Mutations in a nanobody directed at a Streptomyces tetratricopeptide repeat protein

The target, a tetratricopeptide repeat protein from an unclassified Streptomyces, or possibly one domain of it, had this sequence: MGAGTHEEALALDERTLEALRRVLGVEHPDTLRTATGLAADLADVGRVEEAVDLGEETLGVQRRVLGVEHPNTLATAHNLAVRLAAVGRVEEARTRCAPCATTV

The starting nanobody had this sequence: QVQLQESGGGLVQAGGSLRLSCAASGNIFSISVMGWYRQAPGKERELVAGILSSGITVYADSVKGRFTISRDNAKNTVYLQMNSLKPEDTAVYYCAVLSGGPTLGGGRKIYWGQGTQVTVSS

Structure prediction before any mutation:
Amino acid sequence: MGAGTHEEALALDERTLEALRRVLGVEHPDTLRTATGLAADLADVGRVEEAVDLGEETLGVQRRVLGVEHPNTLATAHNLAVRLAAVGRVEEARTRCAPCATTV
Amino acid sequence: QVQLQESGGGLVQAGGSLRLSCAASGNIFSISVMGWYRQAPGKERELVAGILSSGITVYADSVKGRFTISRDNAKNTVYLQMNSLKPEDTAVYYCAVLSGGPTLGGGRKIYWGQGTQVTVSS
Repeated sequence: MGAGTHEEALALDERTLEALRRVLGVEHPDTLRTATGLAADLADVGRVEEAVDLGEETLGVQRRVLGVEHPNTLATAHNLAVRLAAVGRVEEARTRCAPCATTV
Repeated sequence: QVQLQESGGGLVQAGGSLRLSCAASGNIFSISVMGWYRQAPGKERELVAGILSSGITVYADSVKGRFTISRDNAKNTVYLQMNSLKPEDTAVYYCAVLSGGPTLGGGRKIYWGQGTQVTVSS
């Protein structure tokens, strides 16, 4: 019996994000937290381009709502940069992690 | 860092009801979603229901209208009320929690209970 833990987390986060966006809105902290979780789930199952797309959307909202130096914003930027580099989009990776440019 | 204690499974006739419980302890302030999954023999583990601390709920289509998830925040316990049970609901039911918060890398964690058997006889 194989453990499909990443697929189960993905399923829950997808359903949860759909509900949170409708009920609480895109900018709500719970919605943003779930979006970052779903991006991680997507990356863990190998759907890295989808993780990048969601990460870019989430980062944009976080920068506007929380600010560019907020720990959650910085974590999202770092994760996005890692995923961009993984798919060969190295220049975009550097741009997205500008606040942590000395970190690799 | 989260421990889960499940109870409430058993054998029941079709059309009957059961109520599952799952109490969470440990680092409970990081929990974002609590829920229930199930796995029948030879099948993949599937989401049944989930609930946030805010009370927002999600359900699999196969159980909507028959199952109700609820949460007692004071006890950090979630319940799954399962009504109108069918033989197809027979499975091991697992309590699950997802840790919230951003982390570097893949960061998100899911914690599993030990599972409780639910058997629905014809």

The site was a largely helical surface. Target L12 lay against binder V33, Y37, L47 and L98, while CDR2 covered target R15, T16, L20 and V23. CDR3 formed a salt bridge from R108 to target D13 and reached as far as target H78 and N79. Residues are numbered sequentially along each chain, without an antibody numbering scheme.

All structures and outcomes described here are model predictions rather than experimental results. Each trial was compared with the parent sequence, meaning the best design up to that point.

The first trial made T57S in CDR2, where the threonine had no steady contact with the target. The mutation was predicted to leave binding essentially untouched, and was not kept. Serine made no steady contact either, so the lost methyl group probably had little to do at the interface.

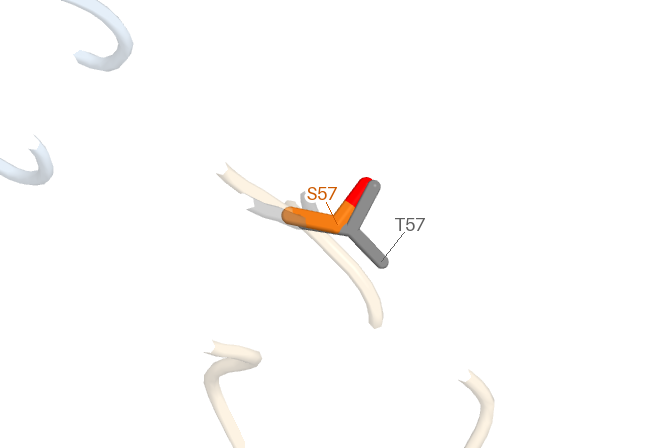
T57S, with the old side chain in gray and the new in orange; target residues, blue in the close-ups, are too distant to appear here. Throughout, dashed lines are the polar contacts of just the one model drawn; a bond that most other predictions lack is treated as absent in the text.

G50A, I56W and V58A were tried together in CDR2. Binder G50 had grazed target L12, while I56 and V58 had rested on target V23 and R15, respectively. Next to the parent sequence, the variant was predicted to bind worse. It could not be placed reliably on the target. Crowding by tryptophan or lost valine packing may have contributed, but no mutation could be blamed individually.

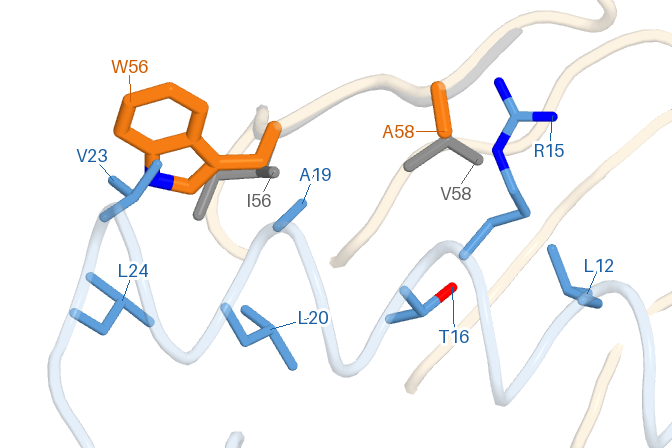
I56W and V58A laid onto the earlier pose, near target L12, R15, A19 and V23.

I110L altered a CDR3 residue that only brushed target T5. In effect, it left predicted binding as it was, and isoleucine was retained. Leucine lay against target G4, E8, A9 and L12, with a hydrogen bond between its backbone and that of G4. New hydrogen bonds also joined binder S54 to target D30 and the backbones of binder W112 and target G2. The added contacts brought no evident advantage.

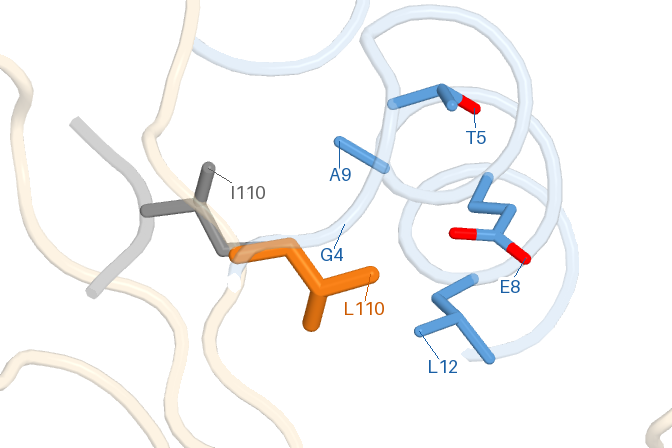
I110L beside target G4, T5, E8, A9 and L12.

G101D placed an acid in CDR3, where glycine had made no steady target contact. With this mutation the modelled complex seemed more tightly bound, and it became the parent sequence. The aspartate had no steady partner itself. However, binder S54 hydrogen-bonded to target D30, and binder V58 and P102 met target A19 and T36, while contacts from binder L104 to target H78 and binder G105 to target N79 disappeared. The benefit may have come indirectly, through a shift in pose.

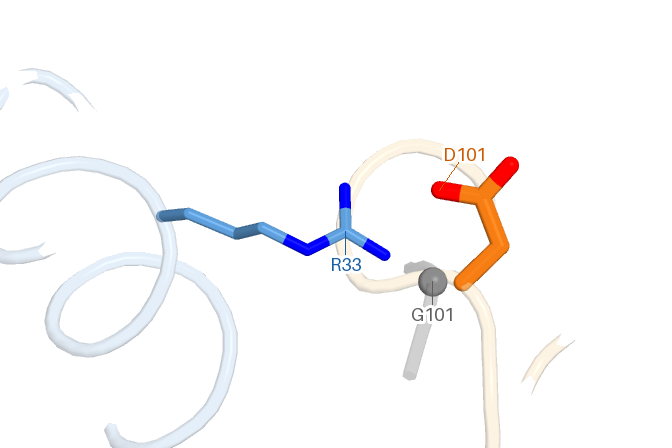
G101D near target R33, with the old binder laid onto the new pose.

P102Q replaced a proline that sat against target T36 and G37. The mutant looked like a step backward in predicted binding and was discarded. Its position on the target was uncertain. Glutamine may have suited this small patch poorly, although the contacts could not establish a cause.

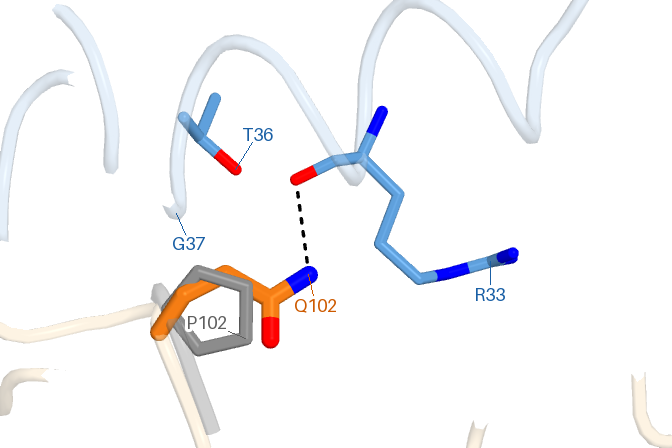
P102Q near target R33, T36 and G37.

G107N changed a glycine whose backbone hydrogen-bonded to target D44. Binding would probably be unaffected, according to the prediction, and glycine stayed. Asparagine preserved the bond, as might be expected of a main-chain interaction. Nearby, binder R108 exchanged its packing and backbone bond with target D41 for a salt bridge, and gained a backbone bond to target H6, while binder P102 left target G37. These changes may have offset one another.

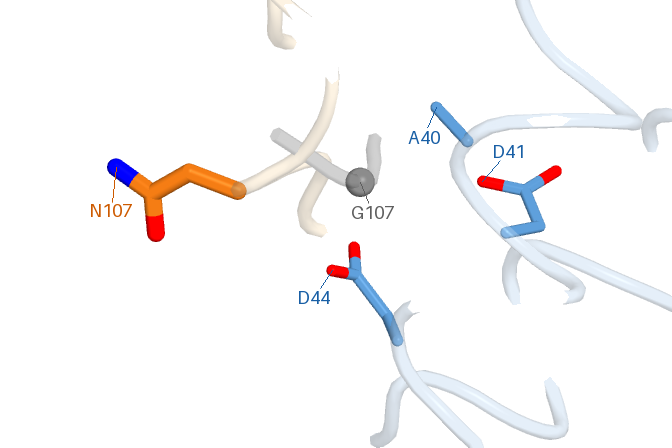
G107N beside target A40, D41 and D44.

L98Y substituted a CDR3 leucine that lay on target A9 and L12. Relative to the parent sequence, the variant was predicted to bind far worse, and it was rejected. No dependable pose emerged. The likely explanation was that a long, rigid ring with a polar hydroxyl could not fit where leucine met this nonpolar helix face.

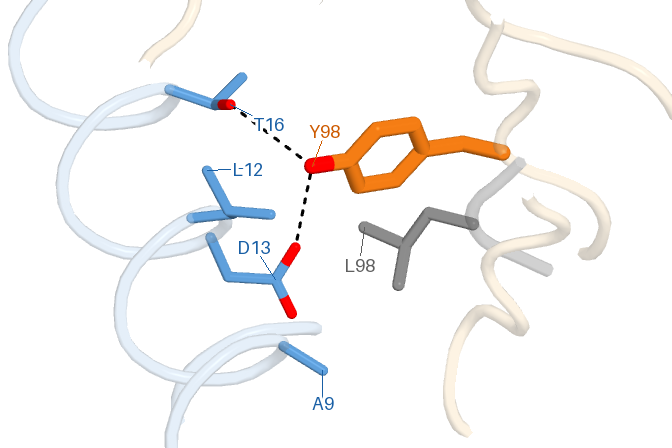
L98Y near target A9, L12, D13 and T16.

S32T added a methyl group to a CDR1 serine with no lasting target contact. What this did was leave predicted binding much as before, so it was not carried forward. Threonine just reached target R33, and binder V58 lost contact with target A19; both changes were presumably too marginal to matter.

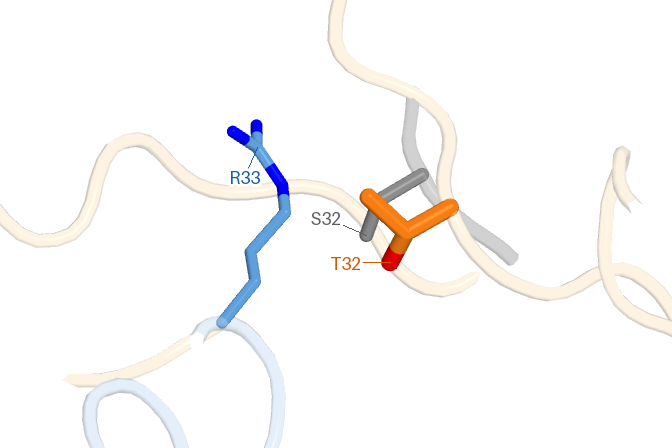
S32T beside target R33.

R108K exchanged one basic residue for another. The arginine had lain along target D13, G37 and D41, with a salt bridge to D13 and a backbone hydrogen bond to D41. With lysine, the modelled complex seemed more loosely bound, and arginine was kept. The variant had no trustworthy pose. Positive charge alone appeared insufficient, perhaps because arginine's longer reach and flat guanidinium group were needed.

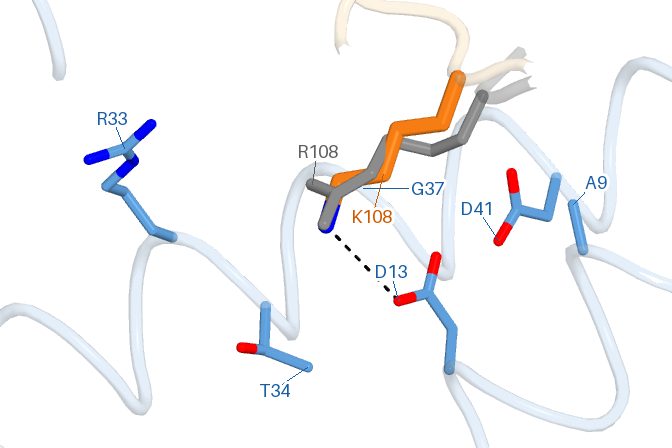
R108K among target D13, R33, G37 and D41.

G106S modified a glycine in light contact with target A40 and D44. The mutant looked neither better nor worse in predicted binding and was set aside. Serine touched the same residues just as lightly, suggesting room for a side chain. Packing of binder P102 on target G37 and binder R108 on target D41 was lost without apparent cost.

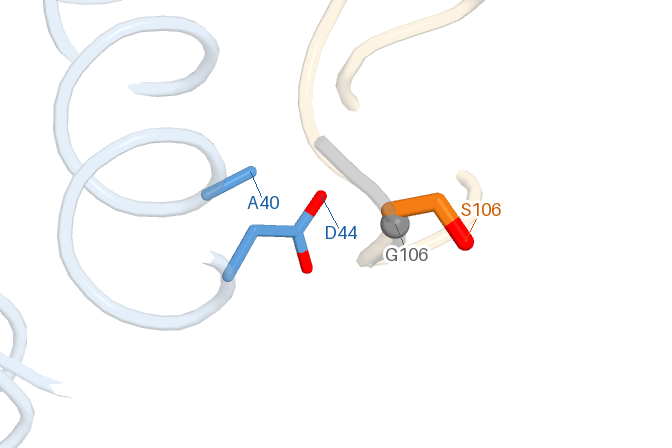
G106S beside target A40 and D44.

T103S, G105S and R108S were combined in CDR3. Binder T103 had touched target A75 and bonded through its backbone to target N79, the G105 backbone had bonded to target R83, and R108 had formed the salt bridge with target D13. Together, the mutations were predicted to compromise binding severely, and none was kept. No reliable pose was found. Losing arginine was a plausible cause, given R108K, but its share could not be separated from the others.

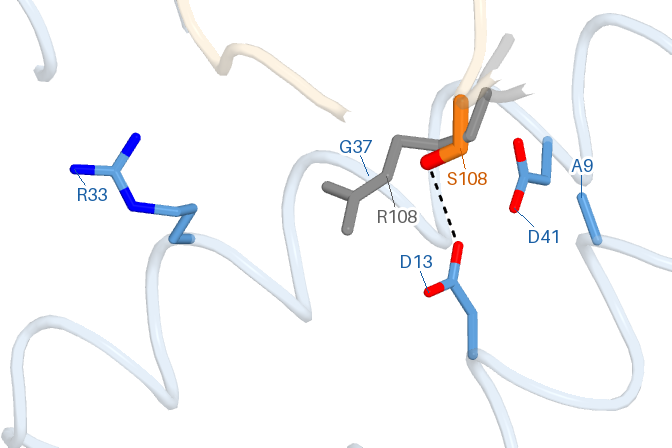
R108S near target D13, R33, G37 and D41.

G106R returned to the glycine that skimmed target A40 and D44. Next to the parent sequence, this variant was predicted to bind better, and it was adopted. Arginine still touched those residues only lightly, and binder R108 stopped packing on target D41. The contacts did not explain the gain. Longer-range attraction to acidic target D41 and D44 was possible, and would fit the lack of benefit from neutral serine.

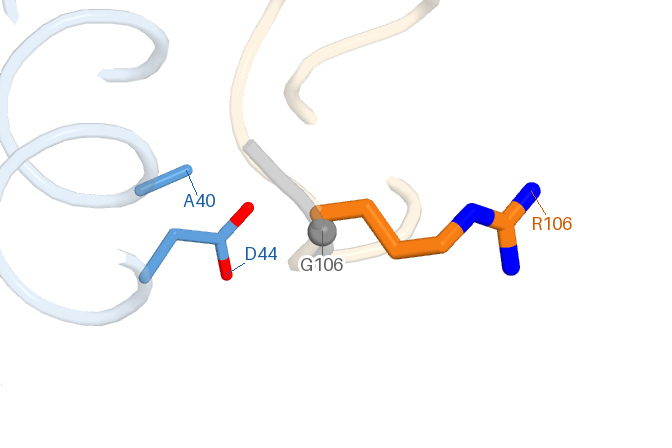
G106R beside target A40 and D44.

Y111L replaced a CDR3 tyrosine resting on target A3. Its effect was to reduce predicted binding, so tyrosine remained. Leucine still reached A3, and binder L4 met target M1, but binder I110 lost its packing on target G4. The aromatic ring may have helped seat the target's N-terminal segment against the end of CDR3.

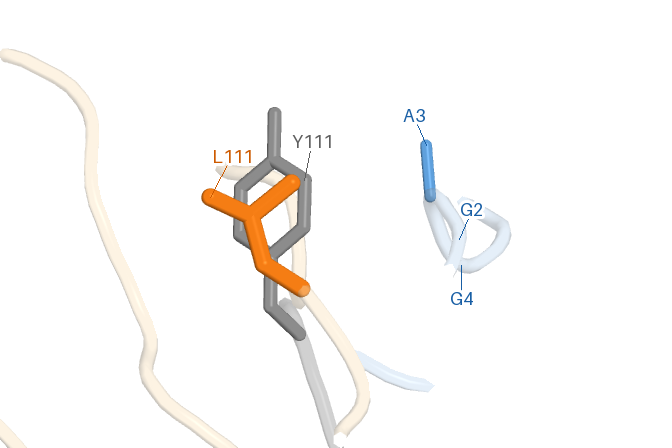
Y111L beside target G2, A3 and G4.

S32W put a large aromatic group in place of the CDR1 serine, which lacked a steady partner. With it, the modelled complex seemed about as tightly bound, and the parent sequence stood. Tryptophan settled against target R33 and T34. As with threonine, reaching this polar surface was apparently not enough in itself.

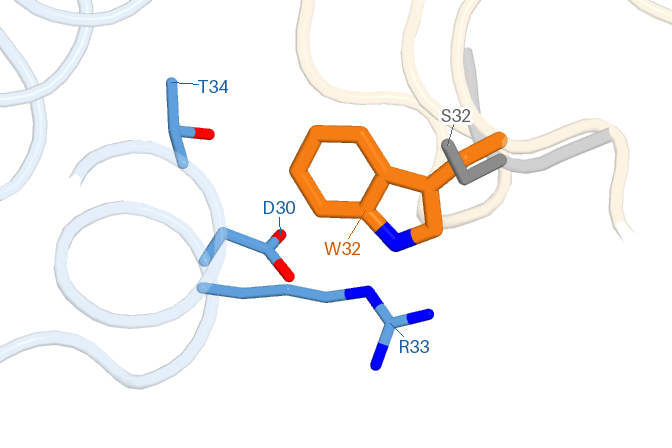
S32W beside target D30, R33 and T34.

The next trial combined S32W and T57S with D101G, which restored the original glycine. None of the outgoing residues had a steady target contact. The mutant looked like an improvement in predicted binding and became the parent sequence. W32 now lay on target D30 and R33, while positions 57 and 101 remained without steady partners. Binder L98 gained contact with target D13 and binder R108 bonded to the backbone of target R33, but binder T103 lost its bond to target N79. S32W and T57S had each been neutral alone, and D101 had earlier helped, so the gain probably depended on context and could not be credited to one mutation.

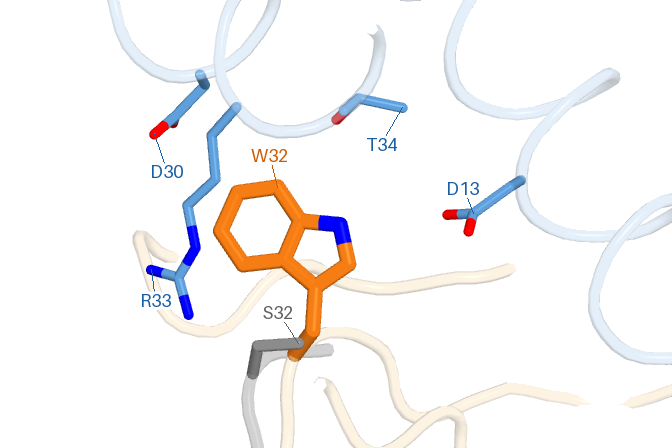
S32W in the combined variant, with target D13, D30, R33 and T34.

T103S was then tried alone, at a threonine that no longer made steady target contact. The prediction was that binding would be largely unchanged, and threonine was retained. Serine likewise found no partner, suggesting that the methyl group mattered little in this pose.

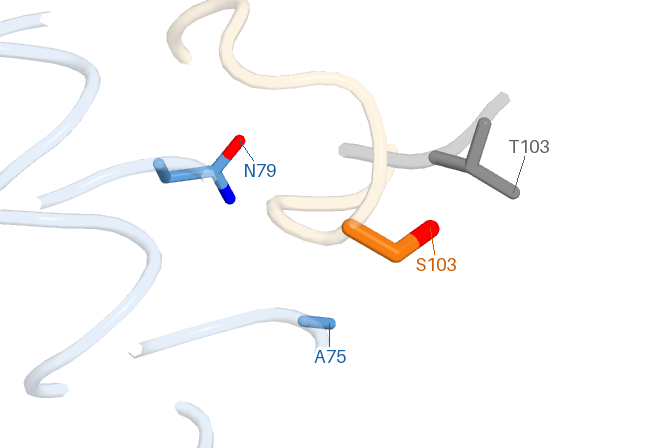
T103S near target A75 and N79.

P102D replaced the CDR3 proline, which by then had also lost steady contact with the target. Compared with the parent sequence, the variant was predicted to bind better, and it was kept. Aspartate made no steady contact, leaving the gain unexplained. Since the earlier glutamine was tested while proline still touched the target, either the different side chain or the changed surroundings could account for the opposite outcomes.

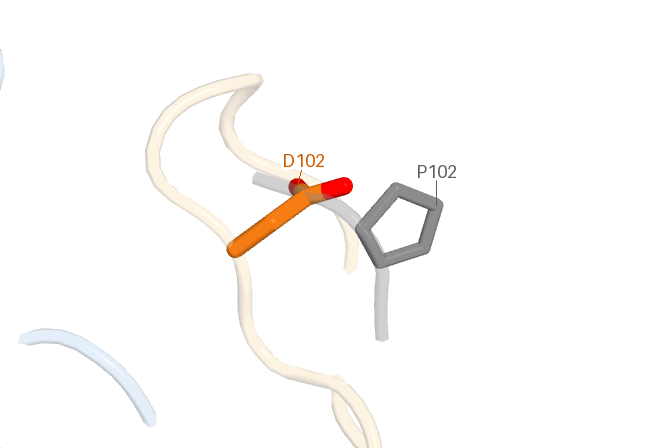
P102D, with the old binder laid onto the new pose and no target residue close enough to be drawn.

The best design overall carried S32W, T57S, P102D and G106R. It was predicted to bind far better than the starting nanobody, although its modelled interface was only moderately certain. Its sequence was: QVQLQESGGGLVQAGGSLRLSCAASGNIFSIWVMGWYRQAPGKERELVAGILSSGISVYADSVKGRFTISRDNAKNTVYLQMNSLKPEDTAVYYCAVLSGGDTLGRGRKIYWGQGTQVTVSS

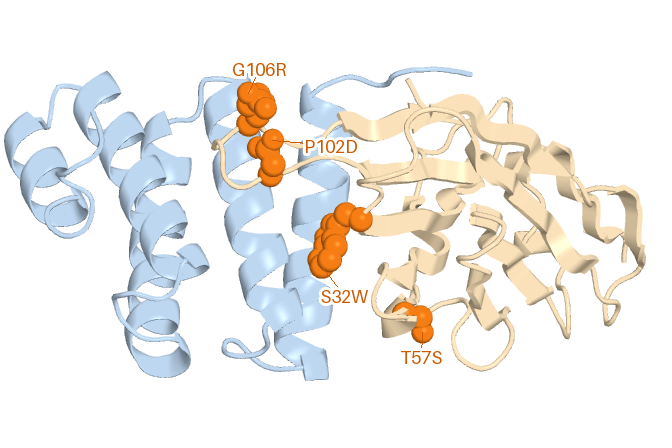
The final complex, with the target in pale blue, the binder in pale orange and side chains that differ from the start as orange spheres.

Overall, the predictions favored hydrophobic cover for target A9 and L12, provided by binder L98 with Y37, L47 and I110, and arginine at binder 108 to pair with target D13. Aliphatic binder L52, I56 and V58 covered target L20, L24 and A19, while binder S54 and W32 met target D30. The backbones of binder G105 and G107 bonded to target R83 and D44, and binder residues 110 to 112 held the target's N-terminal end, with tyrosine preferred to leucine at 111. Arginine at 106 and aspartate at 102 were favored in the sequences where they were tried, despite little or no direct contact. The predictions argued against tyrosine at 98, replacing R108 even with lysine, glutamine at 102 while proline there touched the target, and the combination of G50A, I56W and V58A.